Biochemist: The target is a nucleotide kinase from Bacillales: MKKLIMMNGTMGVGKSTVSEQLTKQLKPSIYLDGDWCWKMNPWVFSEENKRMVLGNITYLLNAYLANSCFDYIIFCWVMHQEQIIEEILNRLHGDYELHKMTLMCREEVLRAHILHDVKKESVRSIQ

The starting minibinder is: MRTPRTYDIKIILDKDGKIVEIYAILYHGNNEIKFDFDVDSDESLEEIILKVIFEAMDKRDELVQ

Co-folded model of the target and the binder:
Amino acid sequence: MKKLIMMNGTMGVGKSTVSEQLTKQLKPSIYLDGDWCWKMNPWVFSEENKRMVLGNITYLLNAYLANSCFDYIIFCWVMHQEQIIEEILNRLHGDYELHKMTLMCREEVLRAHILHDVKKESVRSIQ
Amino acid sequence: MRTPRTYDIKIILDKDGKIVEIYAILYHGNNEIKFDFDVDSDESLEEIILKVIFEAMDKRDELVQ
């Protein structure tokens, strides 16, 4: 049974570093950082771009789930709202075991809220 | 069949950014199972979190029994 490991958490908790180390230790595995799908210039947070990014993420995750090469799929992204997680999961196909992990710091949650008020364009605060 | 396993790994930091507490909560059915972890380590935050992740995955396998 393939394992999909969804690593959620705020910025600054070391989520990406932990995910990269997890990928090195779990074999055979593949790693997707959701932020890779936002590497555009200029950065534009629109409904069209949100739909495109979500579609690209779910396309990649489905490709990994269908590929017999991998037993572990590690997906790392800031997903502040459960709705975003549900939208991704509803678009995934195949047999897999879901491990959904949230890395949380009580003070980081408070700090992320303050930073959102200062950084009005931050994708991290919305995802 | 997809059976979701949800883990919350909670990290409590002080004002200086040092770990005061770290624990994981495994949600299984209507039950919550808490795992406390030793914070008296010289290991980095990332190393401690990785150990917690592997422990939580092992505990899930035990609960299936």
């Amino acid at each position: 049974m393939k394992k999909l490991i969804m690593m959620n958490g705020t910025m600054g908790v070391g989520k990406s570093t932990v995910s990269e180390q997890l990928t090195k230790q779990l074999k055979p595995s593949i790693y997707l950082d959701g932020d890779w799908c936002w590497k555009m210039n200029p950065w534009v947070f629109s409904e069209e771009n949100k739909r495109m990014v979500l579609g690209n993420i779910t396309y990649l995750l489905n490709a990994y789930l269908a590929n017999s090469c991998f037993d572990y799929i590690i997906f790392c992204w800031v997903m502040h709202q459960e709705q975003i997680i549900e939208e991704i999961l509803n678009r995934l196909h195949g047999d897999y075991e879901l491990h959904k992990m949230t890395l949380m710091c009580r003070e980081e949650v408070l700090r992320a809220h303050i930073l959102h008020d200062v950084k009005k364009e931050s994708v991290r605060s919305i995802q | 069949m997809r059976t979701p396993r949800t883990y919350d790994i909670k990290i409590i930091l002080d004002k200086d950014g040092k770990i005061v507490e770290i624990y994981a909560i495994l949600y299984h059915g209507n039950n919550e199972i808490k795992f406390d972890f030793d914070v008296d380590s010289d290991e980095s935050l990332e190393e401690i979190i990785l150990k917690v992740i592997f422990e939580a995955m092992d505990k899930r396998d035990e609960l299936v029994q």

Where do they meet?

Structural biologist: The binder's first strand pairs with the target strand around L98 to M104, while its helix covers target V18, L22, M101 and L103. All structures and effects on binding here are computed, not measured. Each mutant is compared with the parent, the best design so far.

Biochemist: Take I9M/I11L/I12E/I53L. Binder I9 and I11 pair with target T102, M104 and R106, I12 touches R106, and I53 covers M7, L22 and M101.

Structural biologist: The modelled interaction gets weaker. The strand slips two residues, pairing binder M9 with target K100 and T102, and L53 moves to target I5 and H99. Losing that hydrophobic fit may contribute.

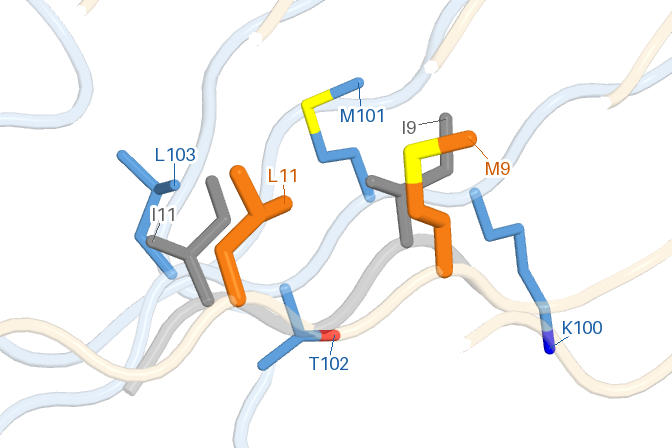
I11L and I9M near target K100 to L103, with old side chains gray, new ones orange and target residues blue. Throughout, dashed lines are the polar contacts of just the one model drawn; the description keeps to bonds found in a majority of the models.

Biochemist: And R2L/I9V/L50N/I53A? The old side chains touch target Y96, L103, Q21/L22 and M7/L22/M101, respectively.

Structural biologist: It scores below the parent, in a different pose. Binder N50 and A53 hardly reach the target, plausibly because a polar and a tiny side chain cover greasy surface poorly.

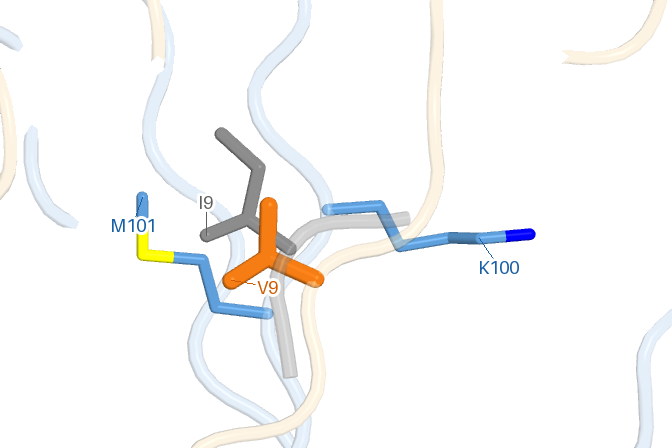
I9V beside target K100 and M101.

Biochemist: What about M1Q/K10N/L13I/D61G? Binder K10 rests on target M104 and L13 on C105; the others contribute little contact.

Structural biologist: The modelled interaction becomes far weaker. No reliable placement emerges, so contacts cannot explain why.

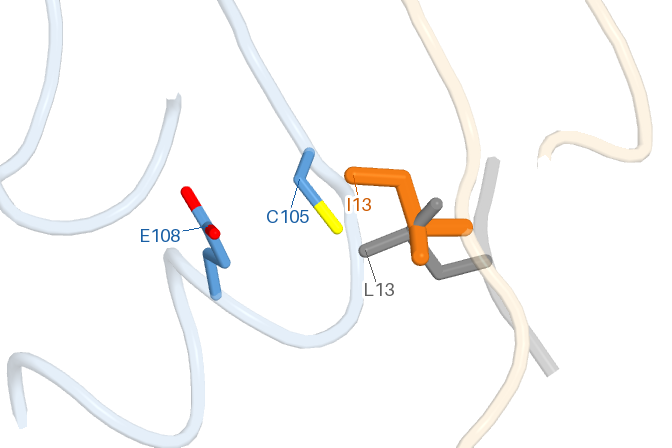
L13I overlaid on the parent's pose, near target C105 and E108.

Biochemist: E46A changes a helix residue lying against target T17 and V18.

Structural biologist: That scores lower. Binder A46 ends up by target Q21, L22 and Q25, and the strand pairing shifts. Glutamate's longer side chain may help seat the helix.

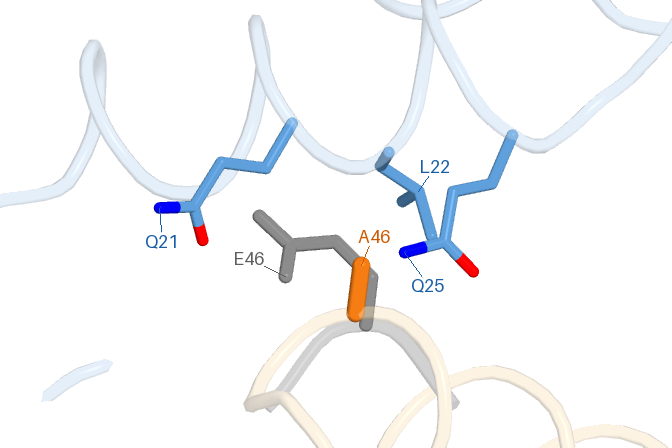
E46A with target Q21, L22 and Q25.

Biochemist: In R5G/D8E/M57F/R60K, binder R5 pairs with target L98 and K100, D8 grazes T102, M57 touches M101, and R60 salt-bridges E97.

Structural biologist: The modelled interaction weakens. Binder K60 keeps the salt bridge, but G5 loses the pairing and F57 moves to target K3 and H99. Glycine's flexibility may loosen the strand.

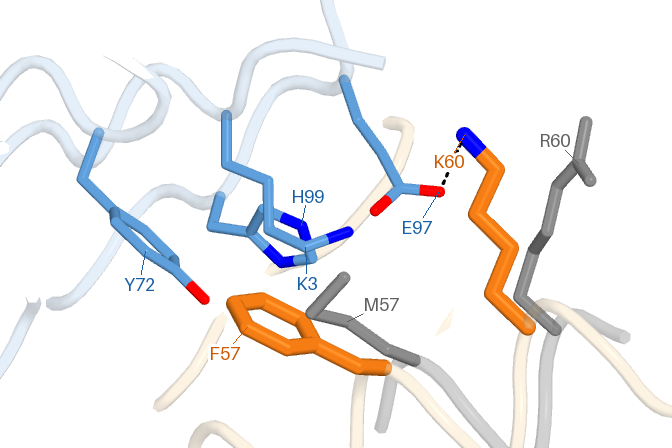
M57F and R60K near target K3, E97 and H99.

Biochemist: How does Y7H/I9K/I12F/M57G fare? Binder Y7 hydrogen-bonds to target H99 and shares M101 with binder M57; I9 touches target L103, and I12 touches R106.

Structural biologist: Far below the parent, with no dependable pose. A charge facing target L103 or a helix-loosening glycine could be responsible, but neither is isolated.

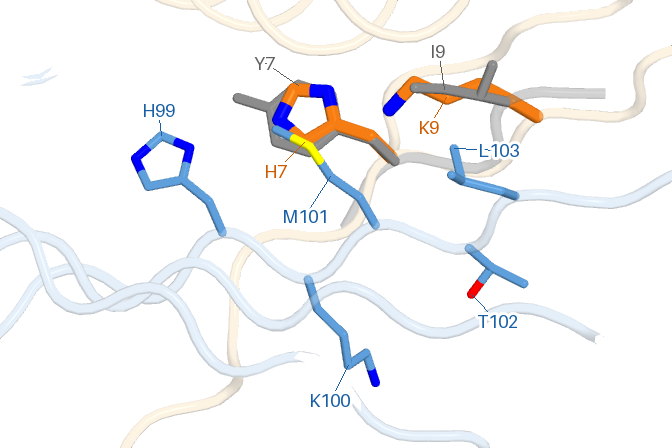
Y7H and I9K overlaid on the parent's pose, along target H99 to L103.

Biochemist: And Y7W alone, replacing that contact with target H99 and M101?

Structural biologist: The score is essentially unchanged. Binder W7 still lies against H99, but its backbone pairs with target L98 and K100. Binder D8 gains a salt bridge to K100, perhaps offsetting lost contacts. A slipped strand need not score lower.

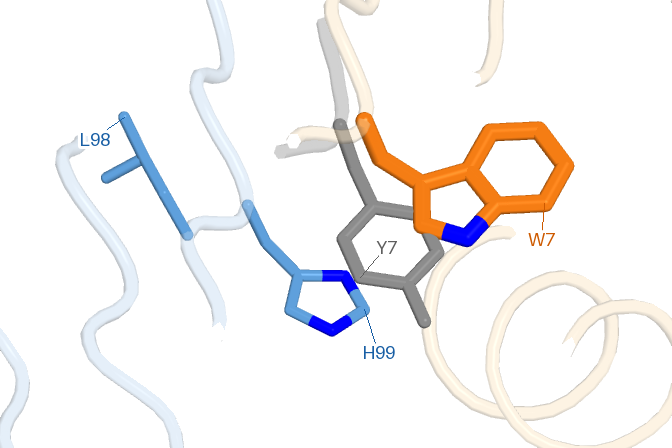
Y7W beside target L98 and H99.

Biochemist: Consider L13A/L50F/F54M/R60K. Binder L13 touches target C105, L50 and F54 cover Q21, L22, Q25 and L26, and R60 meets E97 and H99.

Structural biologist: The modelled interaction is weaker. Binder F50 takes over target Q25 and L26, M54 only brushes L26, and K60 loses steady contact. Poorer coverage of target L22 may matter.

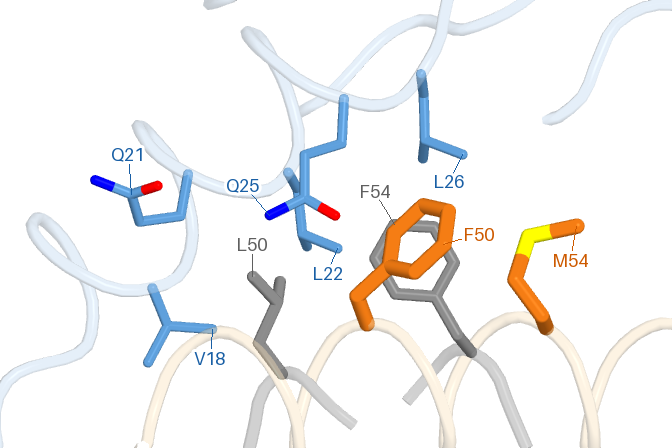
L50F and F54M near target L22, Q25 and L26.

Biochemist: What of P4E/Y7Q/I9V/I49V? The originals contact target L98, H99/M101, L103 and V18/L103, respectively.

Structural biologist: It scores about level with the parent, which stays. Binder Q7 still hydrogen-bonds to target H99, both valines reach M101, and binder I11 takes over L103. Replacement contacts seem to compensate as the strand slides.

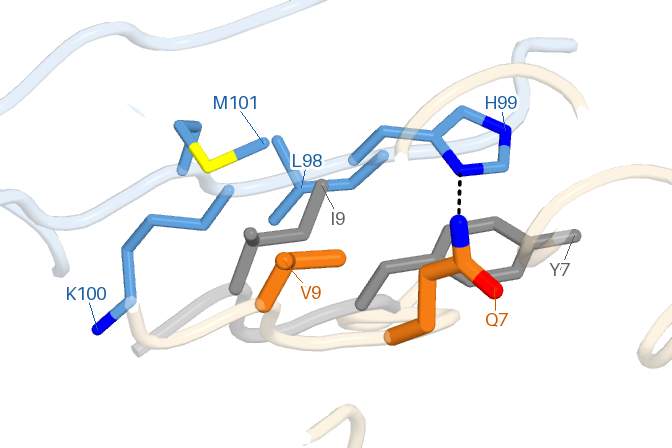
Y7Q and I9V along target L98 to M101.

Biochemist: Then Y7F/K15I/E46K/I49F? Binder Y7 bonds to target H99, K15 skims E107, E46 touches T17 and V18, and I49 touches V18 and L103.

Structural biologist: This scores below the parent, although binder I15 reaches target V109 and H113, and F49 adds M7 and M101. Binder F7 lacks the hydrogen-bonding hydroxyl, and K46 loses its packing, which may outweigh those gains.

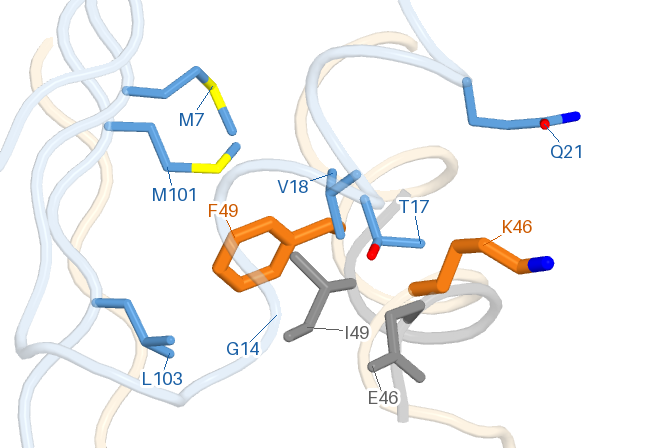
I49F and E46K near target M7, T17, V18 and L103.

Biochemist: R2W alters a loop residue resting on target Y96.

Structural biologist: The modelled interaction weakens. Binder W2 merely grazes target G94 and D95, and the strand shifts. The rigid ring may fit less readily than flexible arginine.

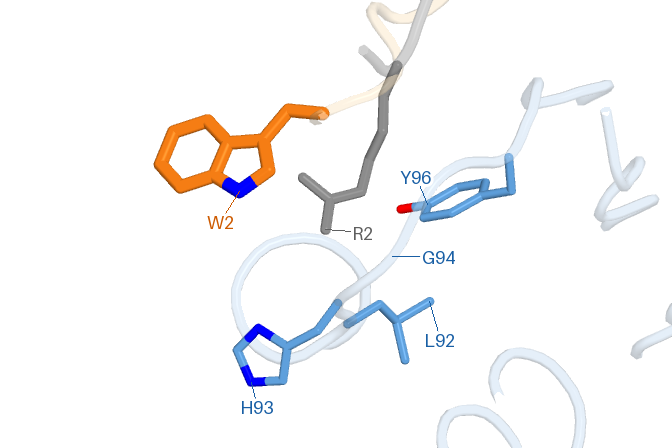
R2W near target G94 and Y96.

Biochemist: And R5D/Y7K/L13R/R60H? Binder R5 pairs with target L98 and K100, Y7 bonds to H99, L13 touches C105, and R60 salt-bridges E97.

Structural biologist: It scores lower. Binder K7 keeps the H99 bond and R13 adds backbone bonds to target R106 and E108. However, binder D5 loses its pairing and H60 the salt bridge, possibly weakening that end of the interface.

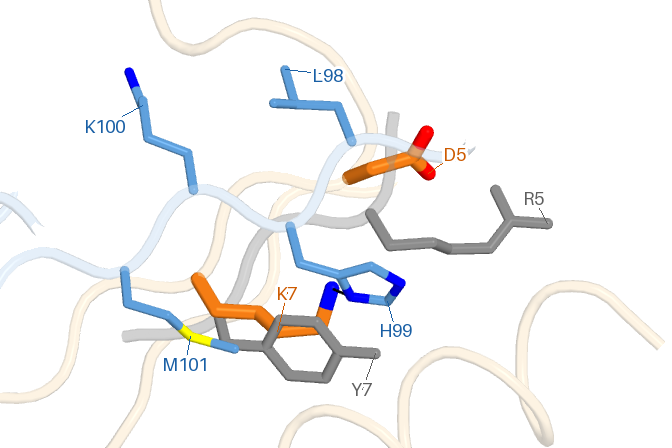
Y7K and R5D along target L98 to M101.

Biochemist: T6Y replaces a strand residue lying against target K100.

Structural biologist: The result falls below the parent. Binder Y6 finds no lasting partner, and the shifted strand puts binder D8 near target E82, a likely repulsion. Compact threonine may suit this spot better.

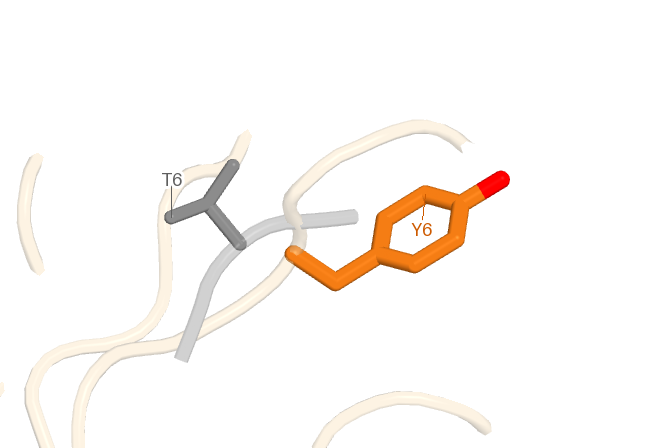
T6Y, with no target residue close enough to draw.

Biochemist: What does R2P do, at the contact with target Y96?

Structural biologist: It weakens the modelled interaction. Binder P2 has no stable contact and the strand slips. Like leucine and tryptophan, proline fails to hold Y96, suggesting that arginine's flexible reach helps this parent.

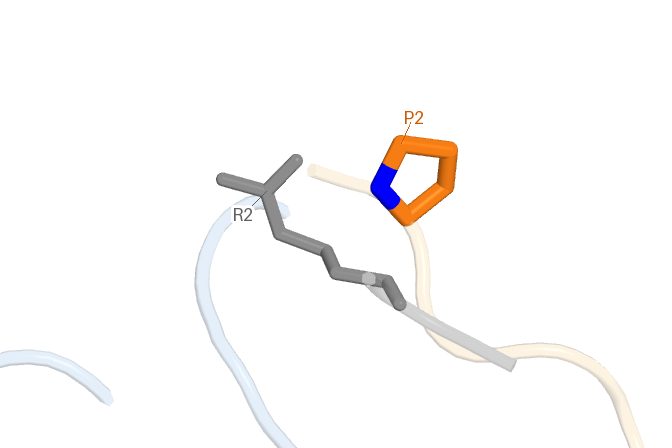
R2P, with no target residue within drawing range.

Biochemist: In R5V/T6Y/I11W/M57Y, binder R5 and I11 pair with target L98/K100 and M104/R106, while T6 touches K100 and M57 touches M101.

Structural biologist: The combination scores lower. Binder W11 covers target M101 to L103 and Y57 bonds to the L98 backbone, but V5 loses its pairing and Y6 makes no steady contact. T6Y, costly alone, may contribute.

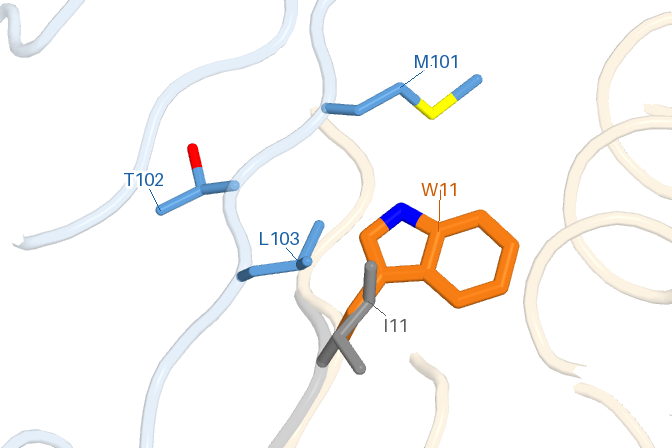
I11W against target M101, T102 and L103.

Biochemist: How about P4Q/D8E/K10E/F54Y? Binder P4 touches target L98, D8 grazes T102, K10 touches M104, and F54 covers L22, Q25 and L26.

Structural biologist: The modelled interaction gets weaker. Binder E8 salt-bridges target K100, but Q4 and E10 make only glancing contacts, and Y54 retains just L26. The lost packing probably outweighs the new charge pair.

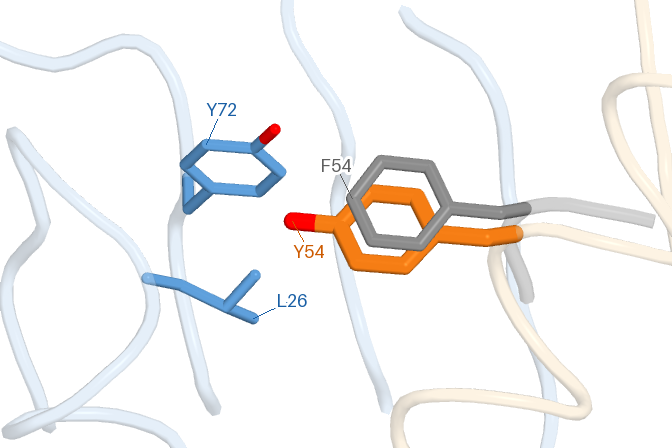
F54Y near target L26 and Y72.

Biochemist: And I11D/D14Y/I53L/D61N? Binder I11 pairs with target M104 and R106, I53 covers M7, L22 and M101, and the aspartates skim E107 and K3.

Structural biologist: It scores far below the parent and has no trustworthy pose. Aspartate favors strands poorly, so I11D is a suspect, though unproven.

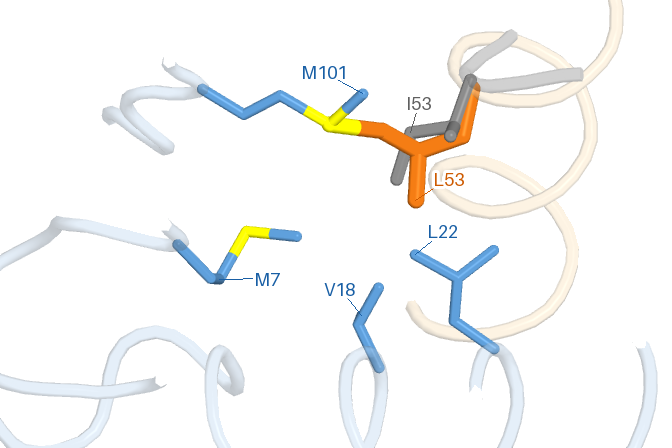
I53L near target M7, V18, L22 and M101.

Biochemist: Take I11M/I12Q/L13F/L45R. Binder I11 pairs with target M104 and R106, I12 touches R106, L13 touches C105, and L45 grazes V13.

Structural biologist: The modelled interaction gets much stronger, and this becomes the parent. Binder M11, Q12 and F13 keep those contacts, while R45 hydrogen-bonds to the target's G12 backbone. Elsewhere, binder R5 gains target H99 and D8 gains M104. Extra contacts with the pairing intact may explain it, but no single edit can take credit.

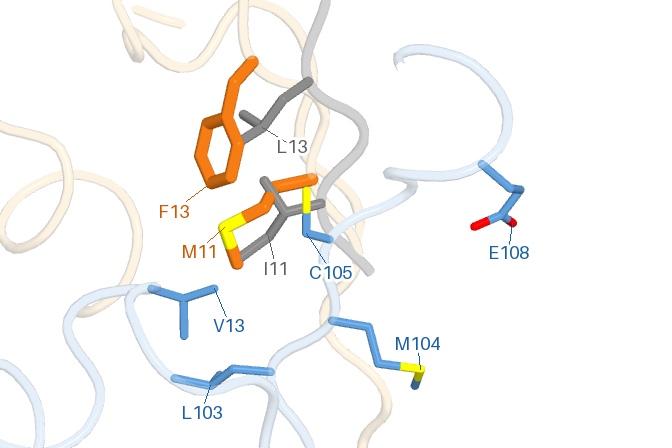
I11M and L13F near target L103, M104 and C105.

Biochemist: What about R60F? In this parent, binder R60 has no steady contact with the target.

Structural biologist: It scores above the parent and is kept. Binder F60 has no steady partner either, so contacts do not explain the gain.

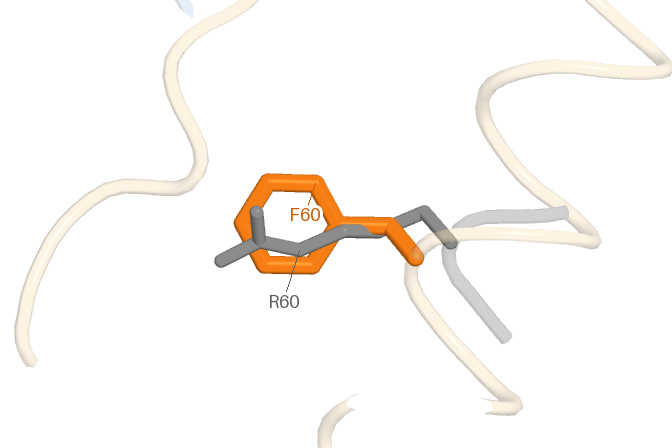
R60F, with no target residue near enough to show.

Biochemist: Which design comes out best overall?

Structural biologist: The one carrying I11M/I12Q/L13F/L45R/R60F, which scores far above the start and has a confidently predicted interface: MRTPRTYDIKMQFDKDGKIVEIYAILYHGNNEIKFDFDVDSDESREEIILKVIFEAMDKFDELVQ

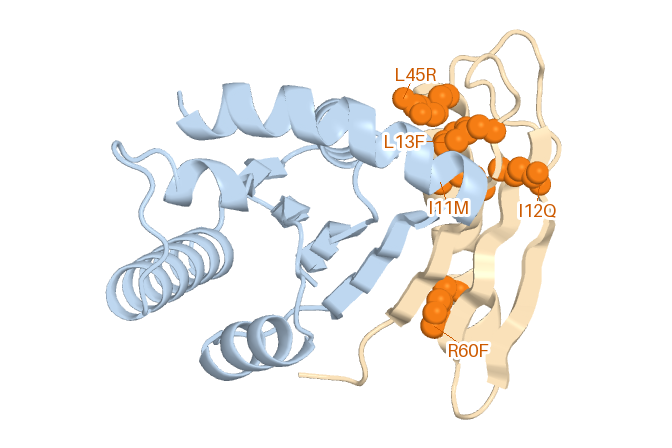
The final complex, with the target pale blue, the binder pale orange and changed side chains as orange spheres.

Biochemist: So what does this target want from a binder?

Structural biologist: The predictions favor an extended strand, with binder positions 5, 7, 9 and 11 pairing along target L98 to R106. Side chains there include arginine at 5 for target E97, tyrosine at 7 for H99 and M101, and isoleucine at 9 for L103. Position 7 also tolerates tryptophan, or glutamine within a combination. Binder F13 covers target C105 and V109, and binder E21 salt-bridges R106. The R45 bond to target G12 does not persist in the final model.

On the helix, they favor glutamate at 46 against target T17 and V18, and hydrophobic I49, L50, I53, F54 and M57 over target V18, L22, L26, M101 and L103. At 60, phenylalanine outscores arginine without an evident contact.

The predictions argue against alanine at 46, tyrosine at 6, and tryptophan or proline at 2. With less certainty, since these edits come in groups, they also disfavor glycine at 5 or 57, a charge at 9 or 11, and small or polar residues at 50 and 53.